# Side-chain requirements for an antibody against a Bacillales LSM domain protein

This site asks a binder to cover greasy side chains while satisfying the charges beside them. Its strands carry valine, leucine and isoleucine next to lysines, and an adjoining loop mixes nonpolar residues with glutamate. The target is an LSM domain-containing protein from Bacillales, and the binder is an antibody Fv. All structures and changes in binding described here are computed, not measured.

Target sequence: MGKKGPICKFLKDYIDNEVTVTLYTGQVVSGKLVKIKDGLVVLLEAEIISPFVAESLTIVKCEDIAIVTIQTSDFNDDDDDDDDD

Starting design: VH: EVQLQESGPSLVKPSQTLSLTCSVTGDSITSRSWSWIRKFPGNKLEYMGYISGLGRAGYHPSLKSRISITRDTSKNQHYLQLSSVTTEDTATYYCANSMGEYWGEGTLVTVSA VL: DIVLTQSPATLSVTPGDSVSLSCRASQSIVLLLHWYQQKSHESPRLLIKYADTLESGIPSRFSGSGSGTDFTLSINSVETEDFGMYFCQQLYSQIRTFGGGTKLEIK

Predicted starting complex, target first:
């Protein structure tokens, strides 16, 4: 079921972006996408989103990702000058 | 640009407490995790511990009984305290962000009678 | 505690040589390894992130490889400014320990 699929091929274009992934288990992981390699995705989670006391590097298998959510619009008043080209 | 600067005494007597300050500019200390690292004579690096953006600290087990890392968010500074020092604590002390992208210049602390 | 073992401890080379530095972890750290350079009287400089991602501003003669327990830093055609200490650091645990270092020195 968790076959290596096009999700991680798609995610390669979003390195350094904030992403949210939902696993087939229903678990949700949000953070900055810092690495994709060998069927693995590494997210740097912000402490504000997590109860953890330090920045967390979370490793997720590409085959376990069911849904990817990428924030493409500014829902705060942070402007578009720092956004993607 | 994020910049870090260590400050504190360069000479400490055995059994005293070593106290150092890391001053951070260009970023809020609440936005990421920060680490203290030291380099011994002989070019060995030791990871000492961290303080998170929420103010929680974690320590290397070998130092856990003697180390404290704290902060003052209004000054944008974090602090290292190492108690009961011996000559084996002589080292150059660095602060850095925990991902290792930005480092202070380091400060040599000598523990000597 | 995750132990990183770097080898060799010292590597003596002539500028222009190509070299490889080893870092071995006591358990799998997947790809969560950084490489640093430290020259005399300088702070460490991040070279390689996550096993093989070159940090911005680092010359392309530096490269990283490996995953799991065995990692390599390669320098293609060593330049005189490359001499100094090289450290690996694991980011798998929250106590992010360093390897013992490799000294790269002029022969």

Binder residues are marked HC (heavy chain) or LC (light chain), and unmarked residues belong to the target. Numbering runs sequentially along each chain. Each mutant is made from, and compared with, the best design so far.

## HC CDR2 and LC CDR1

The first mutant changes HC Ser52 to Gln, HC Leu54 to Gly and LC Leu31 to Ala. Both original HC residues hydrogen-bond to Glu47, while LC Leu31 rests against Lys35 and Val42. The predicted classification is affinity-reducing. HC Gln52 meets Val53 and HC Gly54 bonds to the Phe52 backbone, but neither holds Glu47, and LC Ala31 loses Val42. These losses may outweigh a new salt bridge between HC Arg32 and Glu55.

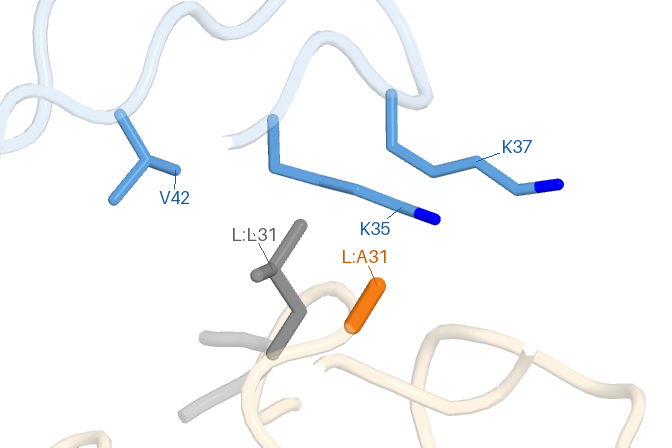
LC Leu31 (gray) to Ala (orange), with target residues Lys35, Lys37 and Val42 in blue. These views use one predicted model apiece and draw its polar contacts as dashes; the discussion ignores those that don't recur across predictions.

The next mutant combines HC Leu54 to Pro, LC Leu31 to Glu and, in LC CDR2, LC Thr53 to Asn. The old residues contact Glu47, Lys35 and Val42, with LC Thr53 hydrogen-bonding to Lys35. This variant is predicted to bind far less strongly. No reliable complex emerges, so the cause is uncertain, although proline lacks a backbone NH to offer Glu47.

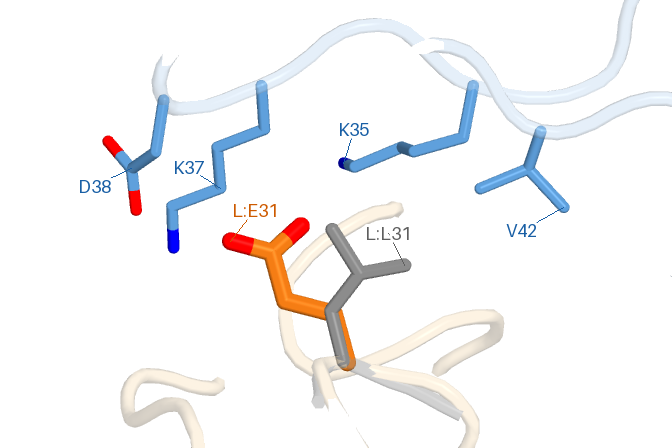
LC Leu31 to Glu, overlaid on the earlier design's pose, with Lys35, Lys37, Asp38 and Val42.

HC Ser52 to Leu with LC Leu31 to Ile again replaces the serine touching Glu47 and Ala54 and the leucine touching Lys35 and Val42. The pair is expected to lower affinity sharply. The binder has no dependable placement, and either the lost hydroxyl or the altered branching could be responsible.

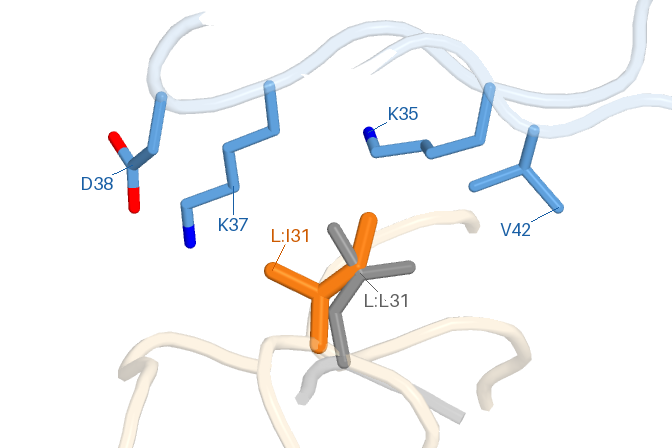
LC Leu31 to Ile, with Lys35, Lys37, Asp38 and Val42.

LC Leu32 to Phe alters a residue seated on Val42, Leu57 and Ile59. The mutant is classed as strongly affinity-reducing by prediction, and its binding geometry is unresolved. A rigid ring may be too bulky for the space that leucine fills.

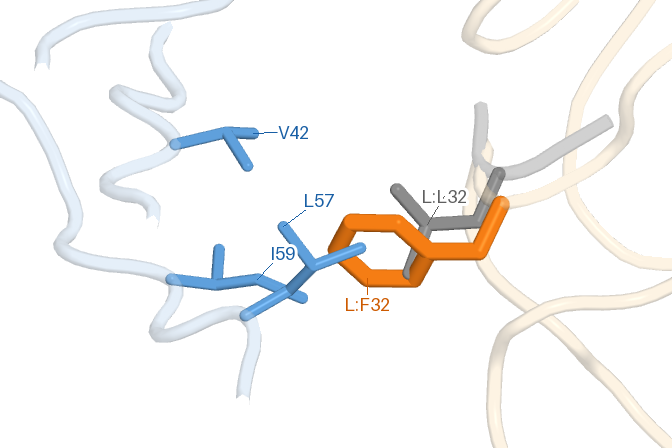
LC Leu32 to Phe, with Val42, Leu57 and Ile59.

## The HC CDR3 and LC CDR1 margins

HC Ser98 to Tyr and LC Val30 to Tyr replace a serine that only grazes Glu55 and a valine that contacts Ile59. The variant is predicted to bind more strongly. HC Tyr98 lies against Ala54 and Glu55, LC Tyr30 spans Leu40 and Ile59, and HC Ser33 gains hydrogen bonds to Glu55. The rings plausibly cover surface that the small residues leave exposed, though their separate contributions are unknown. Both mutations are carried forward.

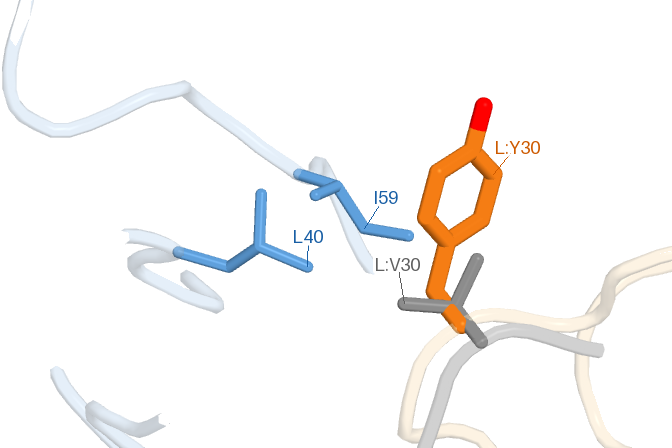
LC Val30 to Tyr, with Leu40 and Ile59.

## HC CDR1 and the two CDR2 loops

HC Arg32 to Leu, HC Tyr50 to Val and LC Tyr50 to Gly are made together. The arginine brushes Glu55, the HC tyrosine covers Val53 and Ala54, and the LC tyrosine covers Val34, Lys35 and Leu57. The combination is expected to lower affinity greatly. No trustworthy structure results, but removing both rings presumably strips packing from the loop and strands at once.

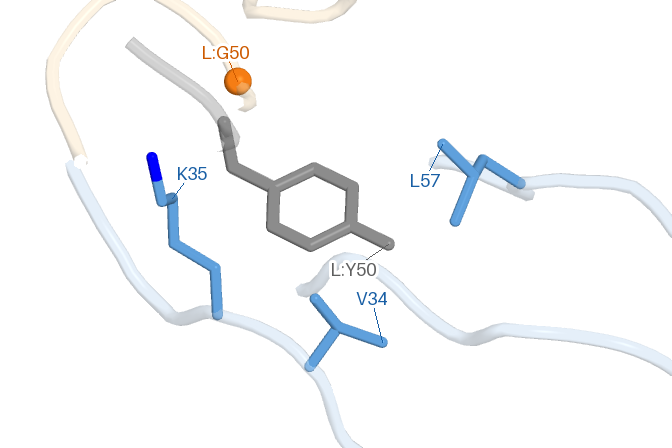
LC Tyr50 to Gly, with Val34, Lys35 and Leu57.

HC Tyr50 to Val is next combined with HC Ser33 to Gln and LC Asp52 to Glu. Besides the ring on Val53 and Ala54, this replaces the serine bonded to Glu55 and the aspartate bridging Lys35 and Lys37. The predicted classification is strongly affinity-reducing, again without a settled binding mode. The longer polar side chains may overshoot their partners, but no single mutation can be blamed.

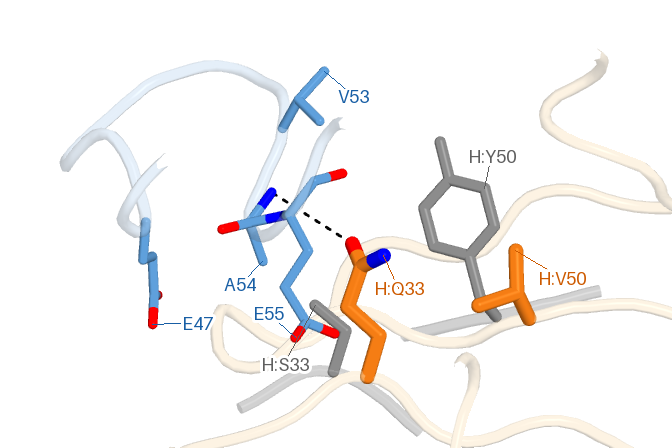
HC Ser33 to Gln and HC Tyr50 to Val, with Glu47, Val53, Ala54 and Glu55.

LC Ala51 to Asp places a charge at a position with no stable target contact. As modelled, the variant binds about as strongly. LC Asp51 forms a salt bridge with Lys37, while HC Tyr50 and HC Arg56 lose contact with Val53. Lys37 already pairs with LC Asp52, so another partner may barely repay the cost of shedding water. The mutation is not retained.

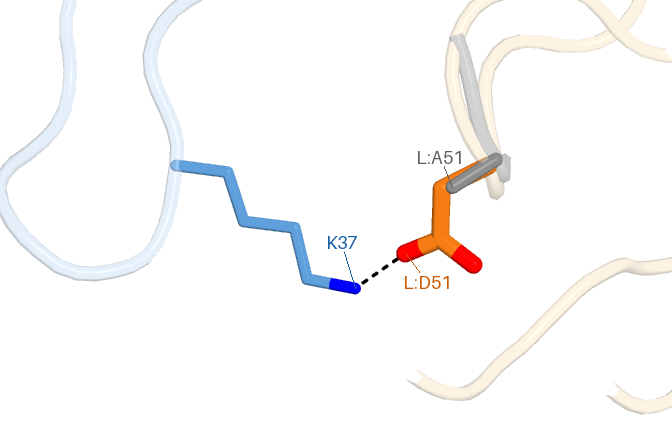
LC Ala51 to Asp, with Lys37.

## Contacts along the Pro51–Glu55 loop

HC Ser52 to Asn, HC Gly53 to Ala and HC Arg56 to Asn all fall in HC CDR2. The serine and glycine hydrogen-bond to Glu47, the serine also engages Ala54 and the Val53 backbone, and the arginine leans on Val53. Together, the mutations are expected to raise affinity.

HC Asn52 bonds to the backbone of Pro51 and Val53, while HC Asn56 bonds to the Pro51 backbone and contacts Phe52. HC Ala53 has no lasting contact. HC Tyr50 gains a bond to the Phe52 backbone, and HC Leu54 moves from Glu47 to Pro51. Short amides appear to suit this exposed backbone well enough to make Glu47 dispensable. All three mutations are carried forward as a group.

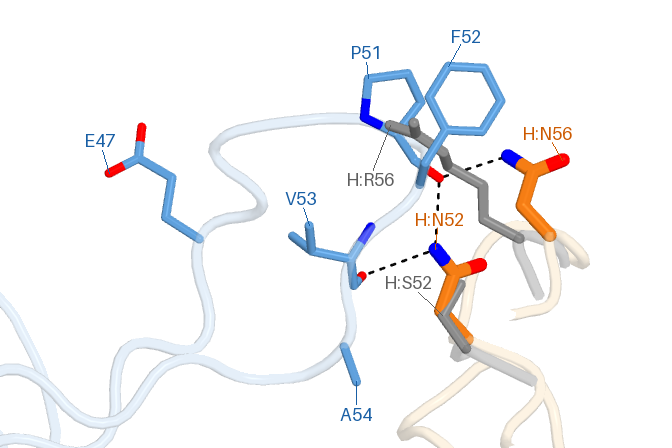
HC Ser52 to Asn and HC Arg56 to Asn, with Glu47, Pro51, Phe52, Val53 and Ala54.

HC Asn52 to Thr, LC Tyr30 to Leu and LC Tyr50 to Leu replace that amide on the Pro51 and Val53 backbone, the ring on Ile59, and the ring on Val34, Lys35 and Leu57. The mutant is predicted to be strongly affinity-reducing. HC Thr52 touches Val53 and Ala54 without the hydrogen bonds, LC Leu30 keeps Ile59, and LC Leu50 misses Leu57. Both the lost bonds and the reduced coverage could contribute.

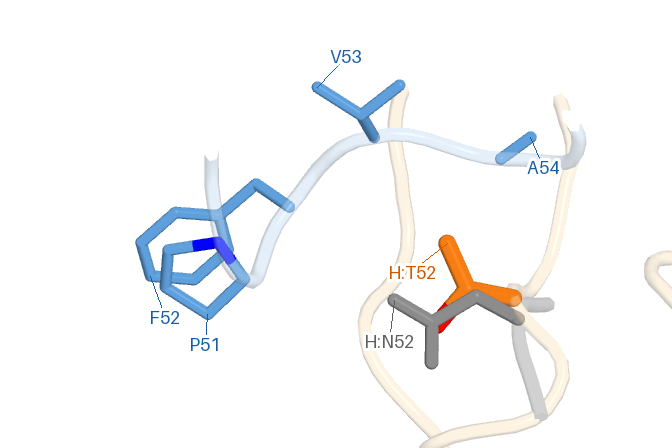
HC Asn52 to Thr, with Pro51, Phe52, Val53 and Ala54.

## LC CDR2 at Val34 and Lys35

LC Tyr50 to Gln changes only the residue covering Val34, Lys35 and Leu57. This variant is predicted to bind much less strongly. Glutamine retains just Lys35, which suggests that the position needs a broad surface to reach both nonpolar residues.

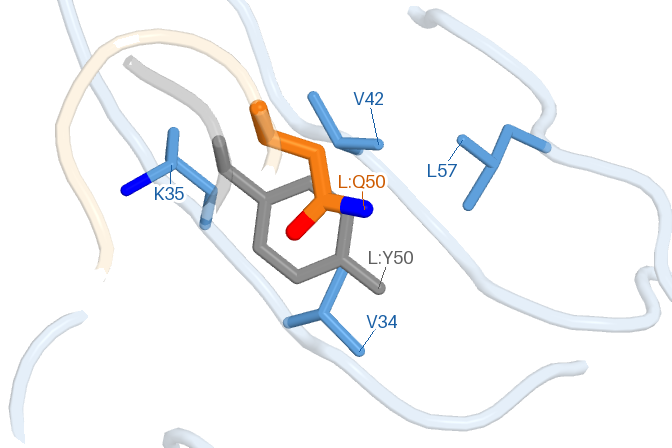
LC Tyr50 to Gln, with Val34, Lys35, Val42 and Leu57.

LC Tyr50 to Asn with LC Asp52 to Glu replaces the same ring and lengthens the acid paired with Lys35 and Lys37. The pair is expected to lower affinity severely, and no credible complex is obtained. Losing the ring could be explanation enough, so the effect of the glutamate remains open.

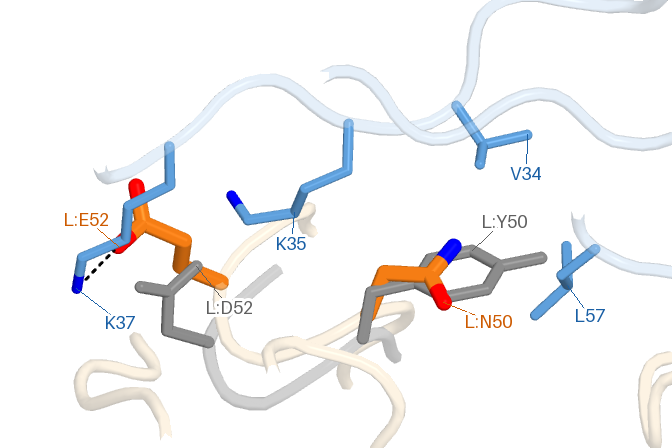
LC Tyr50 to Asn and LC Asp52 to Glu, with Val34, Lys35, Lys37 and Leu57.

## HC contacts at Glu55 and Leu57

HC Ser33 to Asn enlarges a residue that touches Ala54 and makes side-chain and backbone hydrogen bonds to Glu55. Its predicted classification is strongly affinity-reducing. Asparagine bonds to the Ala54 backbone but loses the side-chain bond to Glu55. The binder shifts, and HC Tyr50 loses Phe52, Val53 and Ala54. New Glu55 bonds from HC Arg32 and HC Asn97 apparently cannot compensate, suggesting that this position has little spare room.

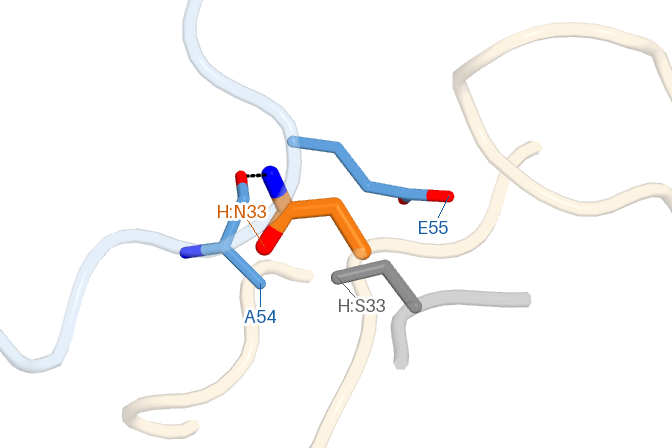
HC Ser33 to Asn, with Ala54 and Glu55.

HC Met99 to Val shortens a CDR3 side chain that contacts Leu44 and Leu57. As modelled, the variant binds far less strongly. Valine keeps only Leu44 and seems too short to bridge the two leucines.

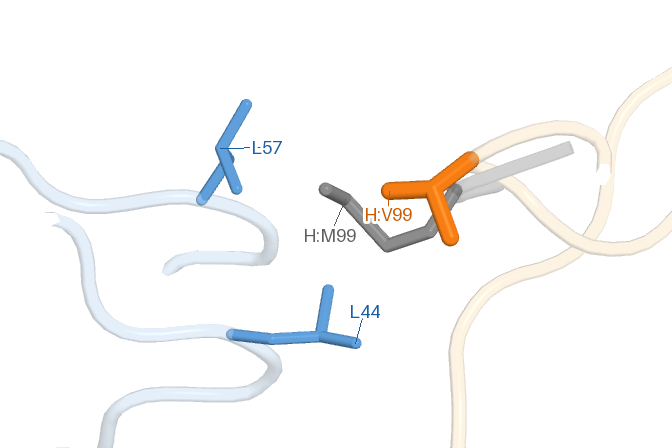
HC Met99 to Val, with Leu44 and Leu57, the old binder overlaid on the new pose.

## LC CDR1 beside Lys37

LC Leu31 to Met changes a residue that now rests only on Lys37. The mutation is expected to raise affinity. Methionine keeps Lys37 and adds Leu40 and Val42, although LC Leu32 loses Leu57. Elsewhere, framework LC Ser67 regains a hydrogen bond to Asp38. A long, unbranched side chain probably follows this surface more closely, and the mutation is retained.

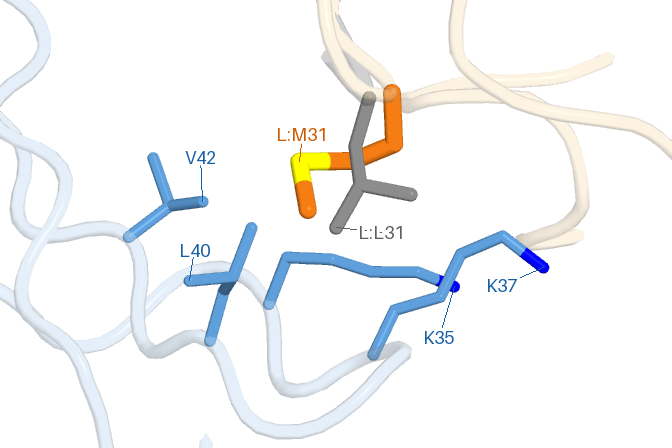
LC Leu31 to Met, with Lys35, Lys37, Leu40 and Val42.

## What the target wants from a binder

The best design overall carries HC Ser52 to Asn, HC Gly53 to Ala, HC Arg56 to Asn, HC Ser98 to Tyr, LC Val30 to Tyr and LC Leu31 to Met. It is predicted to bind far more strongly than the starting design, with a confidently modelled interface.

Final design: VH: EVQLQESGPSLVKPSQTLSLTCSVTGDSITSRSWSWIRKFPGNKLEYMGYINALGNAGYHPSLKSRISITRDTSKNQHYLQLSSVTTEDTATYYCANYMGEYWGEGTLVTVSA VL: DIVLTQSPATLSVTPGDSVSLSCRASQSIYMLLHWYQQKSHESPRLLIKYADTLESGIPSRFSGSGSGTDFTLSINSVETEDFGMYFCQQLYSQIRTFGGGTKLEIK

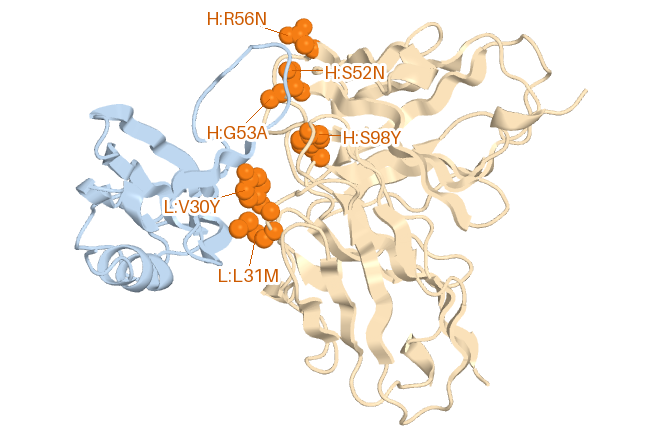
The final complex, with the target pale blue, the binder pale orange and side chains that differ from the start as orange spheres.

On the strands, the predictions favor broad, well-fitted nonpolar coverage: a ring at LC Tyr50, flexible reach at HC Met99 and LC Met31, and aliphatic packing at LC Leu32. LC Asp52 and LC Thr53 supply polar partners for the lysines.

Along the loop, they favor a small hydroxyl at HC Ser33 and, as part of a group, backbone-binding amides at HC Asn52 and HC Asn56. HC Tyr50 also engages this loop, though it is never varied alone. The paired rings of HC Tyr98 and LC Tyr30 extend coverage of the loop and strands, respectively.

The predictions argue against removing the LC Tyr50 ring, shortening HC Met99, or enlarging LC Leu32 or HC Ser33. A second acid beside Lys37 brings no expected gain.